The surface covered by the binder was a largely helical face of a glycosyl transferase family 28 C-terminal domain-containing protein from a Candidatus Diapherotrites archaeon. It combined a strip of nonpolar side chains on the last helix with a more mixed patch on two other helices. The binder was a three-helix minibinder of 63 residues. All structures and binding outcomes described here were predictions drawn from modelled interfaces, not measurements.

Target sequence: MQKIIFIAVGTHPMQFNRLLEEIDKLIGNKKLVGNIFAQTGYSTYAPKHCKYSKFLDFGAFKKRMKSADLIITHGGEGIIGTALQMSKKMIIVPRLKKFNEHTNDHQLEITKAVASAGNAIAVYDIAELENALKQINEIKLKQTAHAKGIIKIIEGFLNEK

Starting binder: MSEEAVRKAFRKLRIKLKILLYRNNGDLSPEEIEKLIDKFQKKFKRSFKRGEYEKVFDLFEKQ

At the start, binder L20, L21, L36, F40, V56, L59 and F60 lay along the strip formed by target I150, I151, I153, I154 and F157. The binder's first helix also reached the mixed patch, where K18 paired with target E77 and Y22 rested on target G81, L84 and Q85. Every residue numbered above 63 belonged to the target. At each step, a script introduced mutations into the parent sequence, meaning the best binder found so far.

The first step, L59Y in helix 3, was predicted to impair binding. Leucine had rested against target I153 and F157, and a larger ring with a polar hydroxyl may have suited that site less well. The variant could not be placed reliably, so its contacts were unknown.

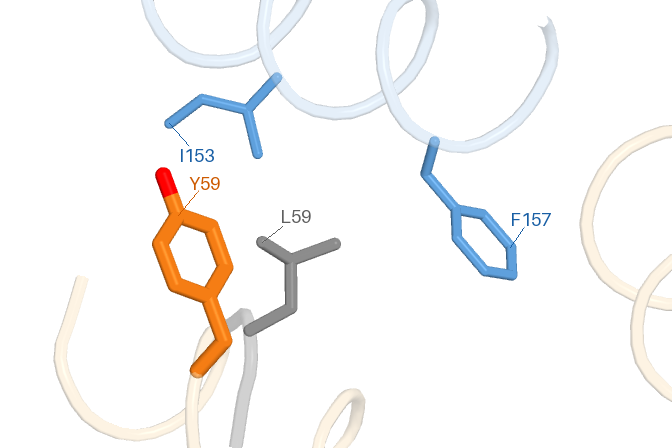
L59Y laid onto the parent's pose near target I153 and F157, with the old side chain gray, the new orange and target residues blue. Here and below, any dashes link polar atoms that lie close in one sampled model; the text follows the consensus of the predictions, so the two can differ.

With K39A and V56I, predicted affinity fell. K39 in helix 2 had leaned on target L158, and V56 in helix 3 on F157. Alanine may have removed useful surface, or isoleucine may have crowded its neighbours, but no dependable model of the complex emerged.

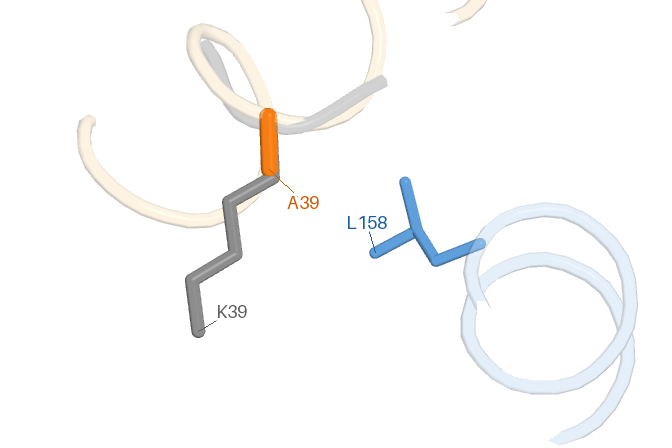
K39A beside target L158.

Combining I19A, N24H, D27S and L59Y lowered predicted affinity and left the binder's placement uncertain. I19 had covered target A113 and V114, which alanine would reach less easily. N24 had met A147, while D27 only grazed K148. Since L59Y had been unfavorable alone, the other mutations could not be judged.

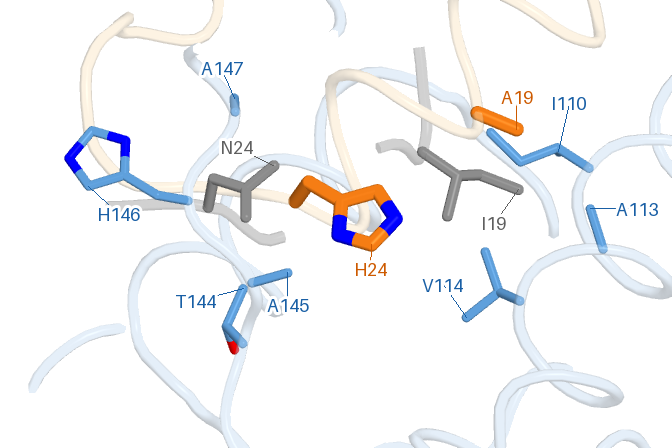
N24H and I19A near target A113, V114 and A147.

The fourth step brought I15L, N24Q, L28K and L59K, which were predicted to impair binding. Charges replaced leucines that had touched target I151, I153 and F157, and the side chains facing E109, I110 and A147 changed shape. Lost nonpolar contact was a possible cause, though there was no trustworthy structure to check.

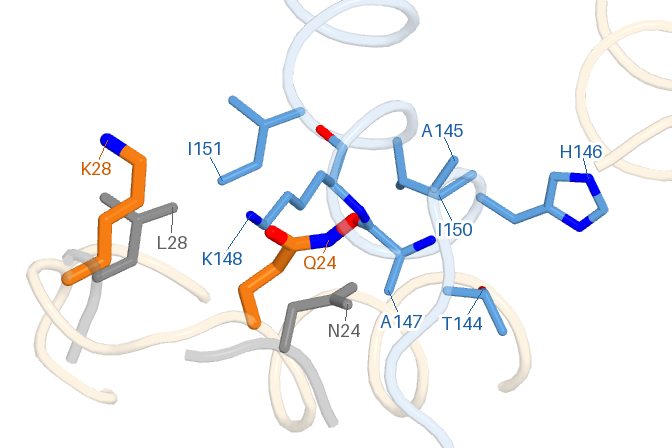
N24Q and L28K near target A147, K148 and I151.

Predicted affinity dropped when R23L, N24D and I33M were introduced. R23 had hydrogen-bonded to target N119 and lain against L84, K142 and T144, whereas I33 scarcely reached Q85. A leucine side chain could not supply that bond, and aspartate added a charge at the position facing A147. The new arrangement remained unresolved.

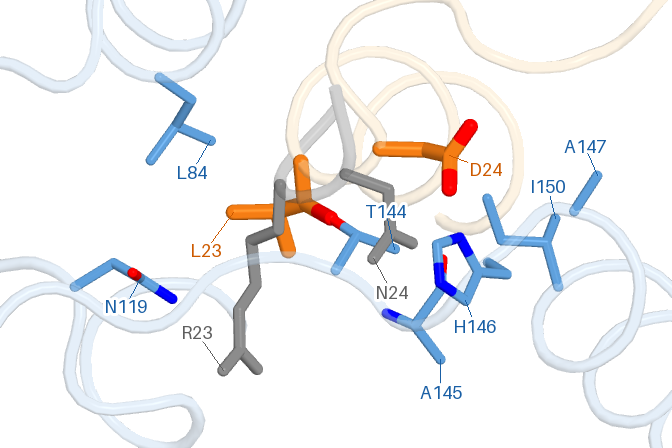
R23L and N24D among target L84, N119, T144 and A147.

The pair N24Q and N25Y was predicted to improve binding and entered the parent sequence. The binder shifted, and position 24, at the end of helix 1, exchanged target A147 for I151. In the adjoining loop, N25 had hardly engaged the target, but Y25 made a backbone hydrogen bond to Q85 and another hydrogen bond to E155. Longer side chains may have anchored this corner well enough to offset L21 leaving I150 and I151.

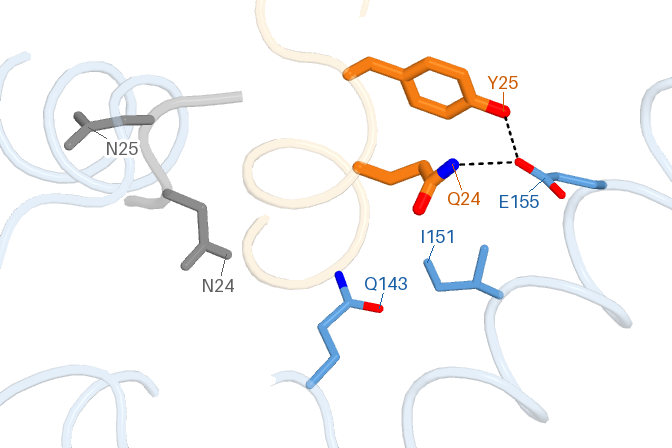
N24Q and N25Y near target Q143, I151 and E155, with the old binder laid onto the new pose.

R23G and K62Q came next, and predicted affinity fell sharply, with no reliable placement. Glycine removed the side chain that had met target L84 and N119, and may also have loosened helix 1. K62 had only brushed H146, making R23G the likelier cause, although it was not tested alone.

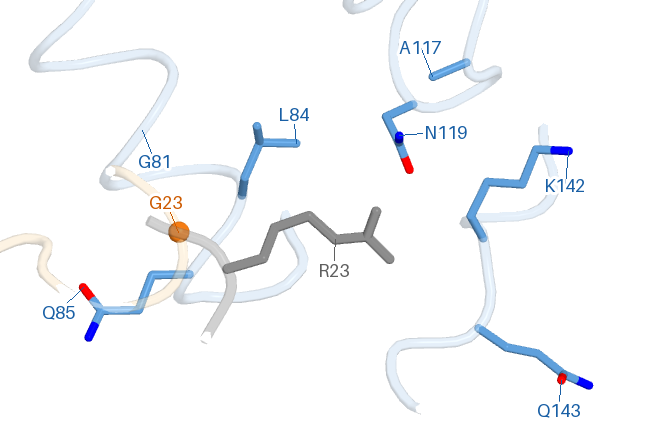
R23G near target L84, N119 and K142.

In the eighth step, L28K, E34Q and Q63L were predicted to impair binding. E34Q removed a negative charge close to target E77, which would ordinarily help. However, L28 had made a backbone hydrogen bond to Q85 and Q63 had touched H146, so either loop mutation might have outweighed that relief. The model was too uncertain to decide.

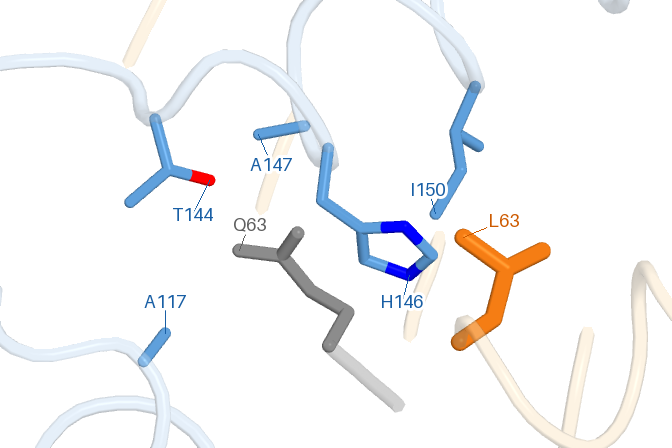
Q63L laid onto the parent's pose near target H146, A147 and I150.

Y25W alone produced a large fall in predicted affinity. Tyrosine had hydrogen-bonded with target Q85 and E155, while the tryptophan variant found no clear position on the target. An aromatic ring was apparently not enough, suggesting that tyrosine's hydroxyl or smaller size mattered.

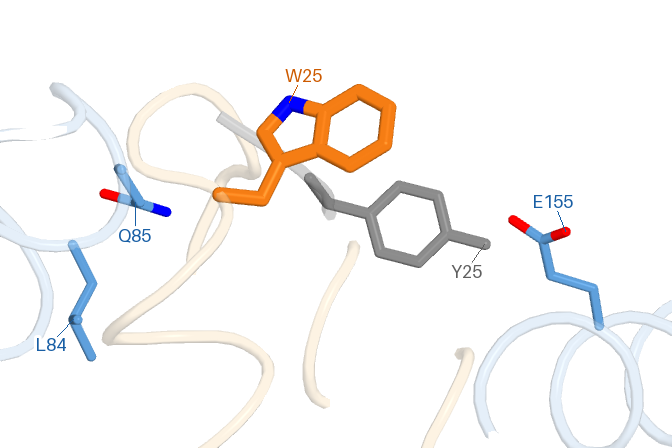
Y25W laid onto the parent's pose near target L84, Q85 and E155.

Y22F together with P30V reduced predicted affinity. Phenylalanine kept tyrosine's contacts with target G81, L84 and Q85, and valine skimmed E77 and G78 where proline had made no lasting contact. Elsewhere, binder K39 gained a hydrogen bond to the L158 backbone and L59 lost one to H146. These exchanges did not clearly explain the outcome.

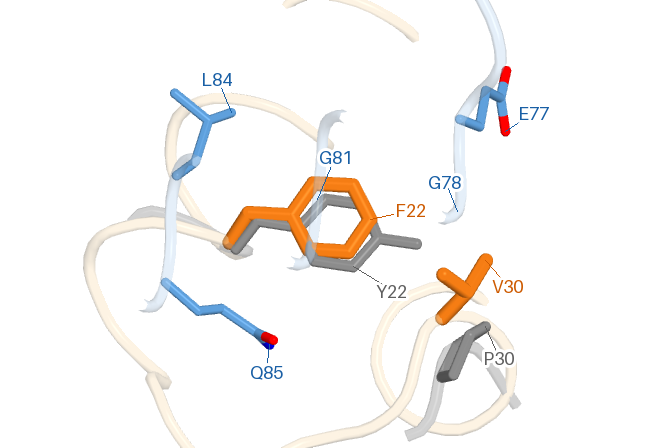
Y22F and P30V near target E77, G78, G81, L84 and Q85.

Predicted affinity rose with P30V, E34Q and K55R, and all three were carried forward. This time V30, early in helix 2, settled against target G81, T82 and Q85. Q34 removed the like charge beside E77, and R55 formed a salt bridge with E160 where lysine had had no steady partner. P30V and E34Q had each appeared in a rejected set, so the gain may have depended on R55 or on the combination.

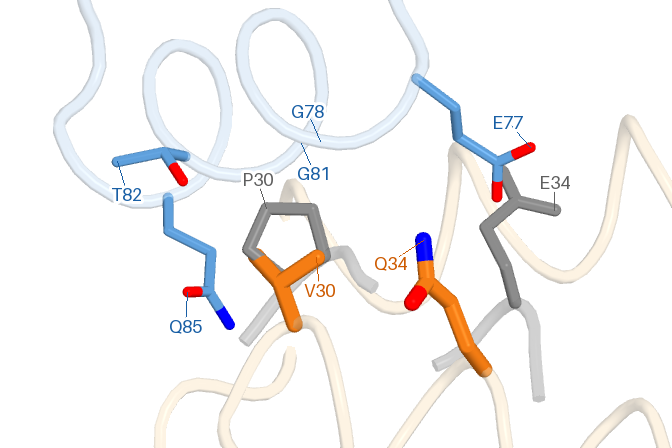
P30V and E34Q near target E77, G81, T82 and Q85, with the old binder laid onto the new pose.

The twelfth step, K18M, Y22F and R23Q, was predicted to impair binding severely. Target E77 lost both its salt bridge with K18 and the hydrogen bond it had by then formed with Y22, although binder R14 supplied a new bridge. Position 23 left L84 and N119 for Q143 and T144, and V30 lifted off G81 and Q85. Disturbing several polar contacts of helix 1 at once may have been too costly.

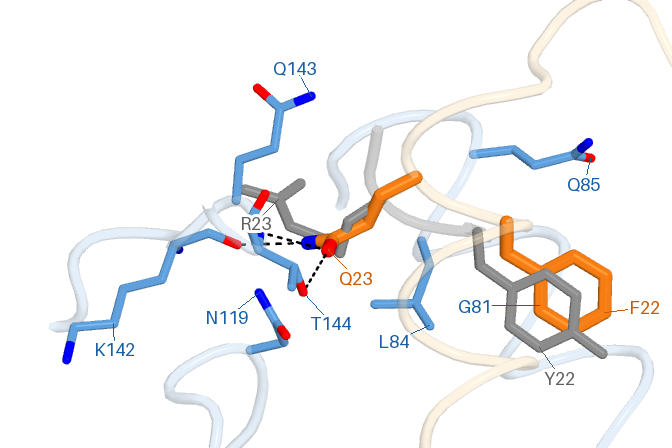
R23Q and Y22F near target L84, Q85, N119 and T144.

After I15R, R55N, V56F and L59K, predicted affinity fell steeply, and the complex could not be modelled with confidence. I15 had touched target E109, R55 had paired with E160, and V56 and L59 had both met F157. Losing the salt bridge or crowding F157 with another ring could have contributed, and any attraction between R15 and E109 evidently did not compensate.

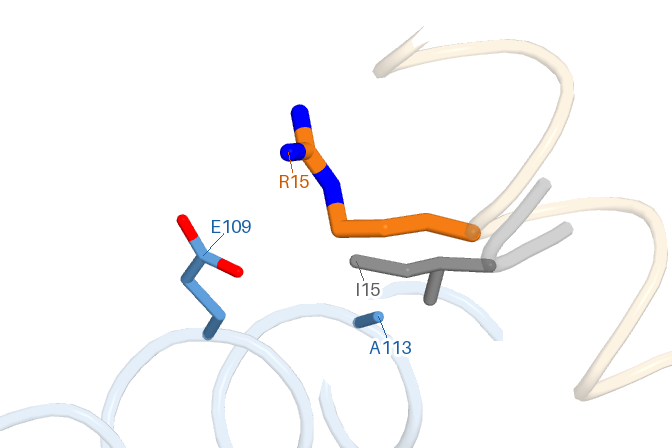
I15R beside target E109 and A113.

L21A, R23Q and G26P raised predicted affinity and were retained. Proline gave the loop a contact with target Q85 that glycine had lacked, and may have stiffened it. Q23 kept the hydrogen bond to N119 while giving up L84 and K142. Alanine made less contact with I151, but binder L17 now reached I150 and Q24 bonded to its backbone, perhaps because a smaller residue let helix 1 settle closer.

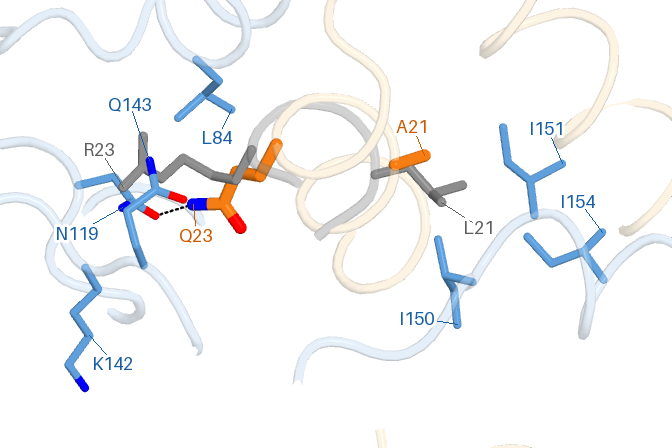
R23Q and L21A near target N119, I150 and I151.

The set Y22F, K39R, S47L and L59K was predicted to improve binding, giving a new parent sequence. F22 lost the hydrogen bond to target E77 but stayed against E77, G81 and L84, and R39 maintained the contact with L158. L47 pressed on F157, which serine had scarcely reached, and binder F60 joined it. K59 still lay along F157 while forming a salt bridge with E160. Lysine's nonpolar stem and charged tip seemed suited to this edge of the strip, although its own contribution was never isolated.

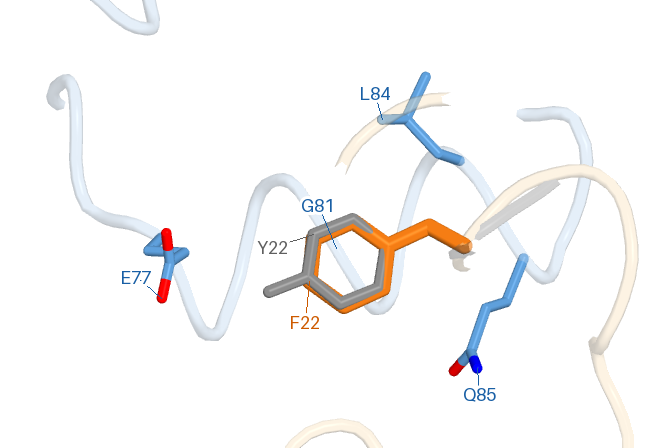
Y22F near target E77, G81, L84 and Q85.

With K18Y, V30L and I37L, predicted affinity dropped markedly. Y18 touched target I110 but replaced the salt bridge to E77 with a hydrogen bond. Position 30 moved from G81 to G78, binder P26 lost Q85, and position 37 remained marginal to I154. Extra bulk at 18 or 30 may have unsettled the fit against this target helix.

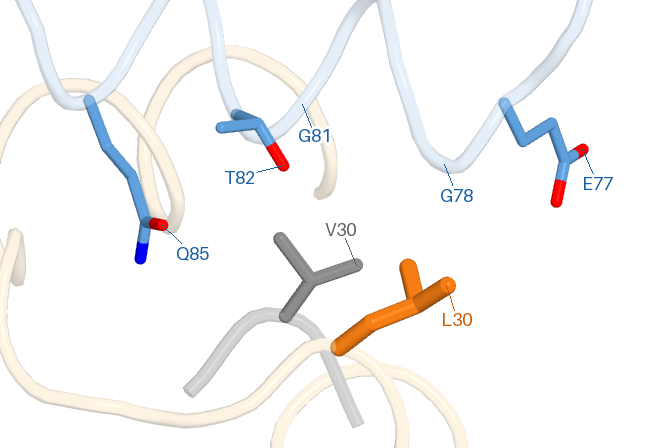
V30L near target G78, G81 and Q85.

A21G and R39Q were predicted to impair binding. A21 had by now settled on target I151, a contact that glycine gave up. Q39 still met L158, but binder I19 lost L84 and R55 lost its bridge to E160. A more flexible first helix and a weaker positive charge were both plausible causes.

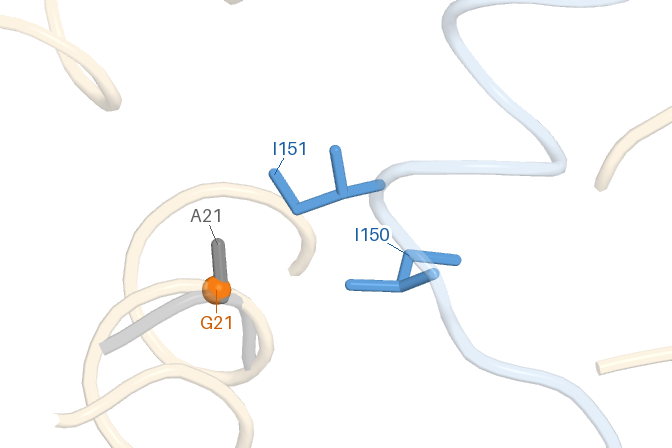
A21G beside target I150 and I151.

The mutations F22I and R39N brought a steep decline in predicted affinity. Isoleucine touched target G81 and Q85 but lost the ring's contacts with E77 and L84, and the short asparagine hardly reached L158. Binder R14 gained a bridge to E77, yet Q34 lost its hydrogen bond there. Both new side chains may have been too short for their sites.

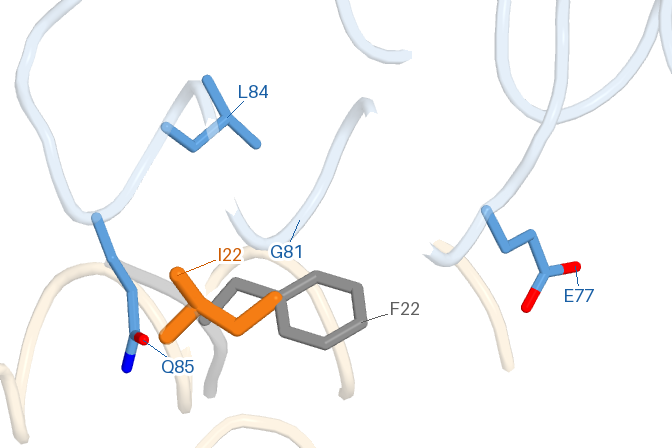
F22I near target E77, G81, L84 and Q85.

When K18M was made alone, predicted affinity rose and the mutation was kept. Methionine still lay against target E77, while binder R14, a helical turn away, took over the salt bridge. Q23 traded N119 for H146, and Q24 gained a hydrogen bond to the A147 backbone. Lysine's charge thus seemed dispensable when a neighbour could replace it.

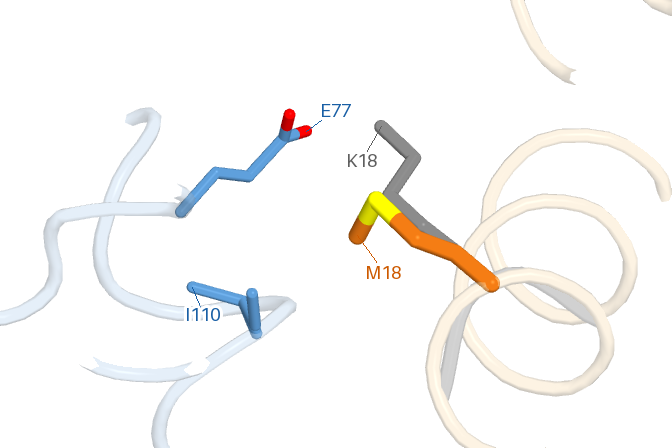
K18M beside target E77 and I110.

That step yielded the best design overall, with a predicted affinity far above that of the starting binder and a confidently modelled interface. It contained K18M, Y22F and R23Q, the very set that had fared so poorly in an earlier parent sequence, showing how much their effect depended on the surrounding residues.

Final binder: MSEEAVRKAFRKLRIKLMILAFQQYPDLSVEEIQKLIDRFQKKFKRLFKRGEYERVFDKFEKQ

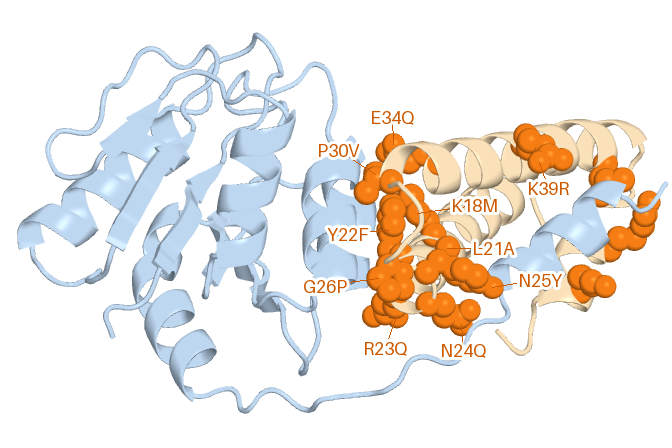
The whole final complex, with the target pale blue, the binder pale orange and side chains that differ from the start as orange spheres.

Taken together, the predictions favored nonpolar cover of the target's last helix: binder L17, L20, a small A21 and L36 over I150, I151 and I154, and F40, L47, V56 and F60 around F157. Long, positive side chains suited the end of that strip, with R39 and K43 on target L158 and R55 and K59 paired with E160. On the mixed patch, the preferred design placed I15, M18, I19, F22 and V30 against the target and met E77 with a positive R14 and a neutral Q34. Between these regions, Q24 and Y25 supplied hydrogen bonds to the target backbone, and P26 rested on Q85.

The predictions argued most directly against tryptophan at binder position 25 and tyrosine at 59, each tested alone. Combined mutations also suggested avoiding glycine within helix 1, short side chains at 39, loss of the ring at 22, and added bulk at 18 and 30 together.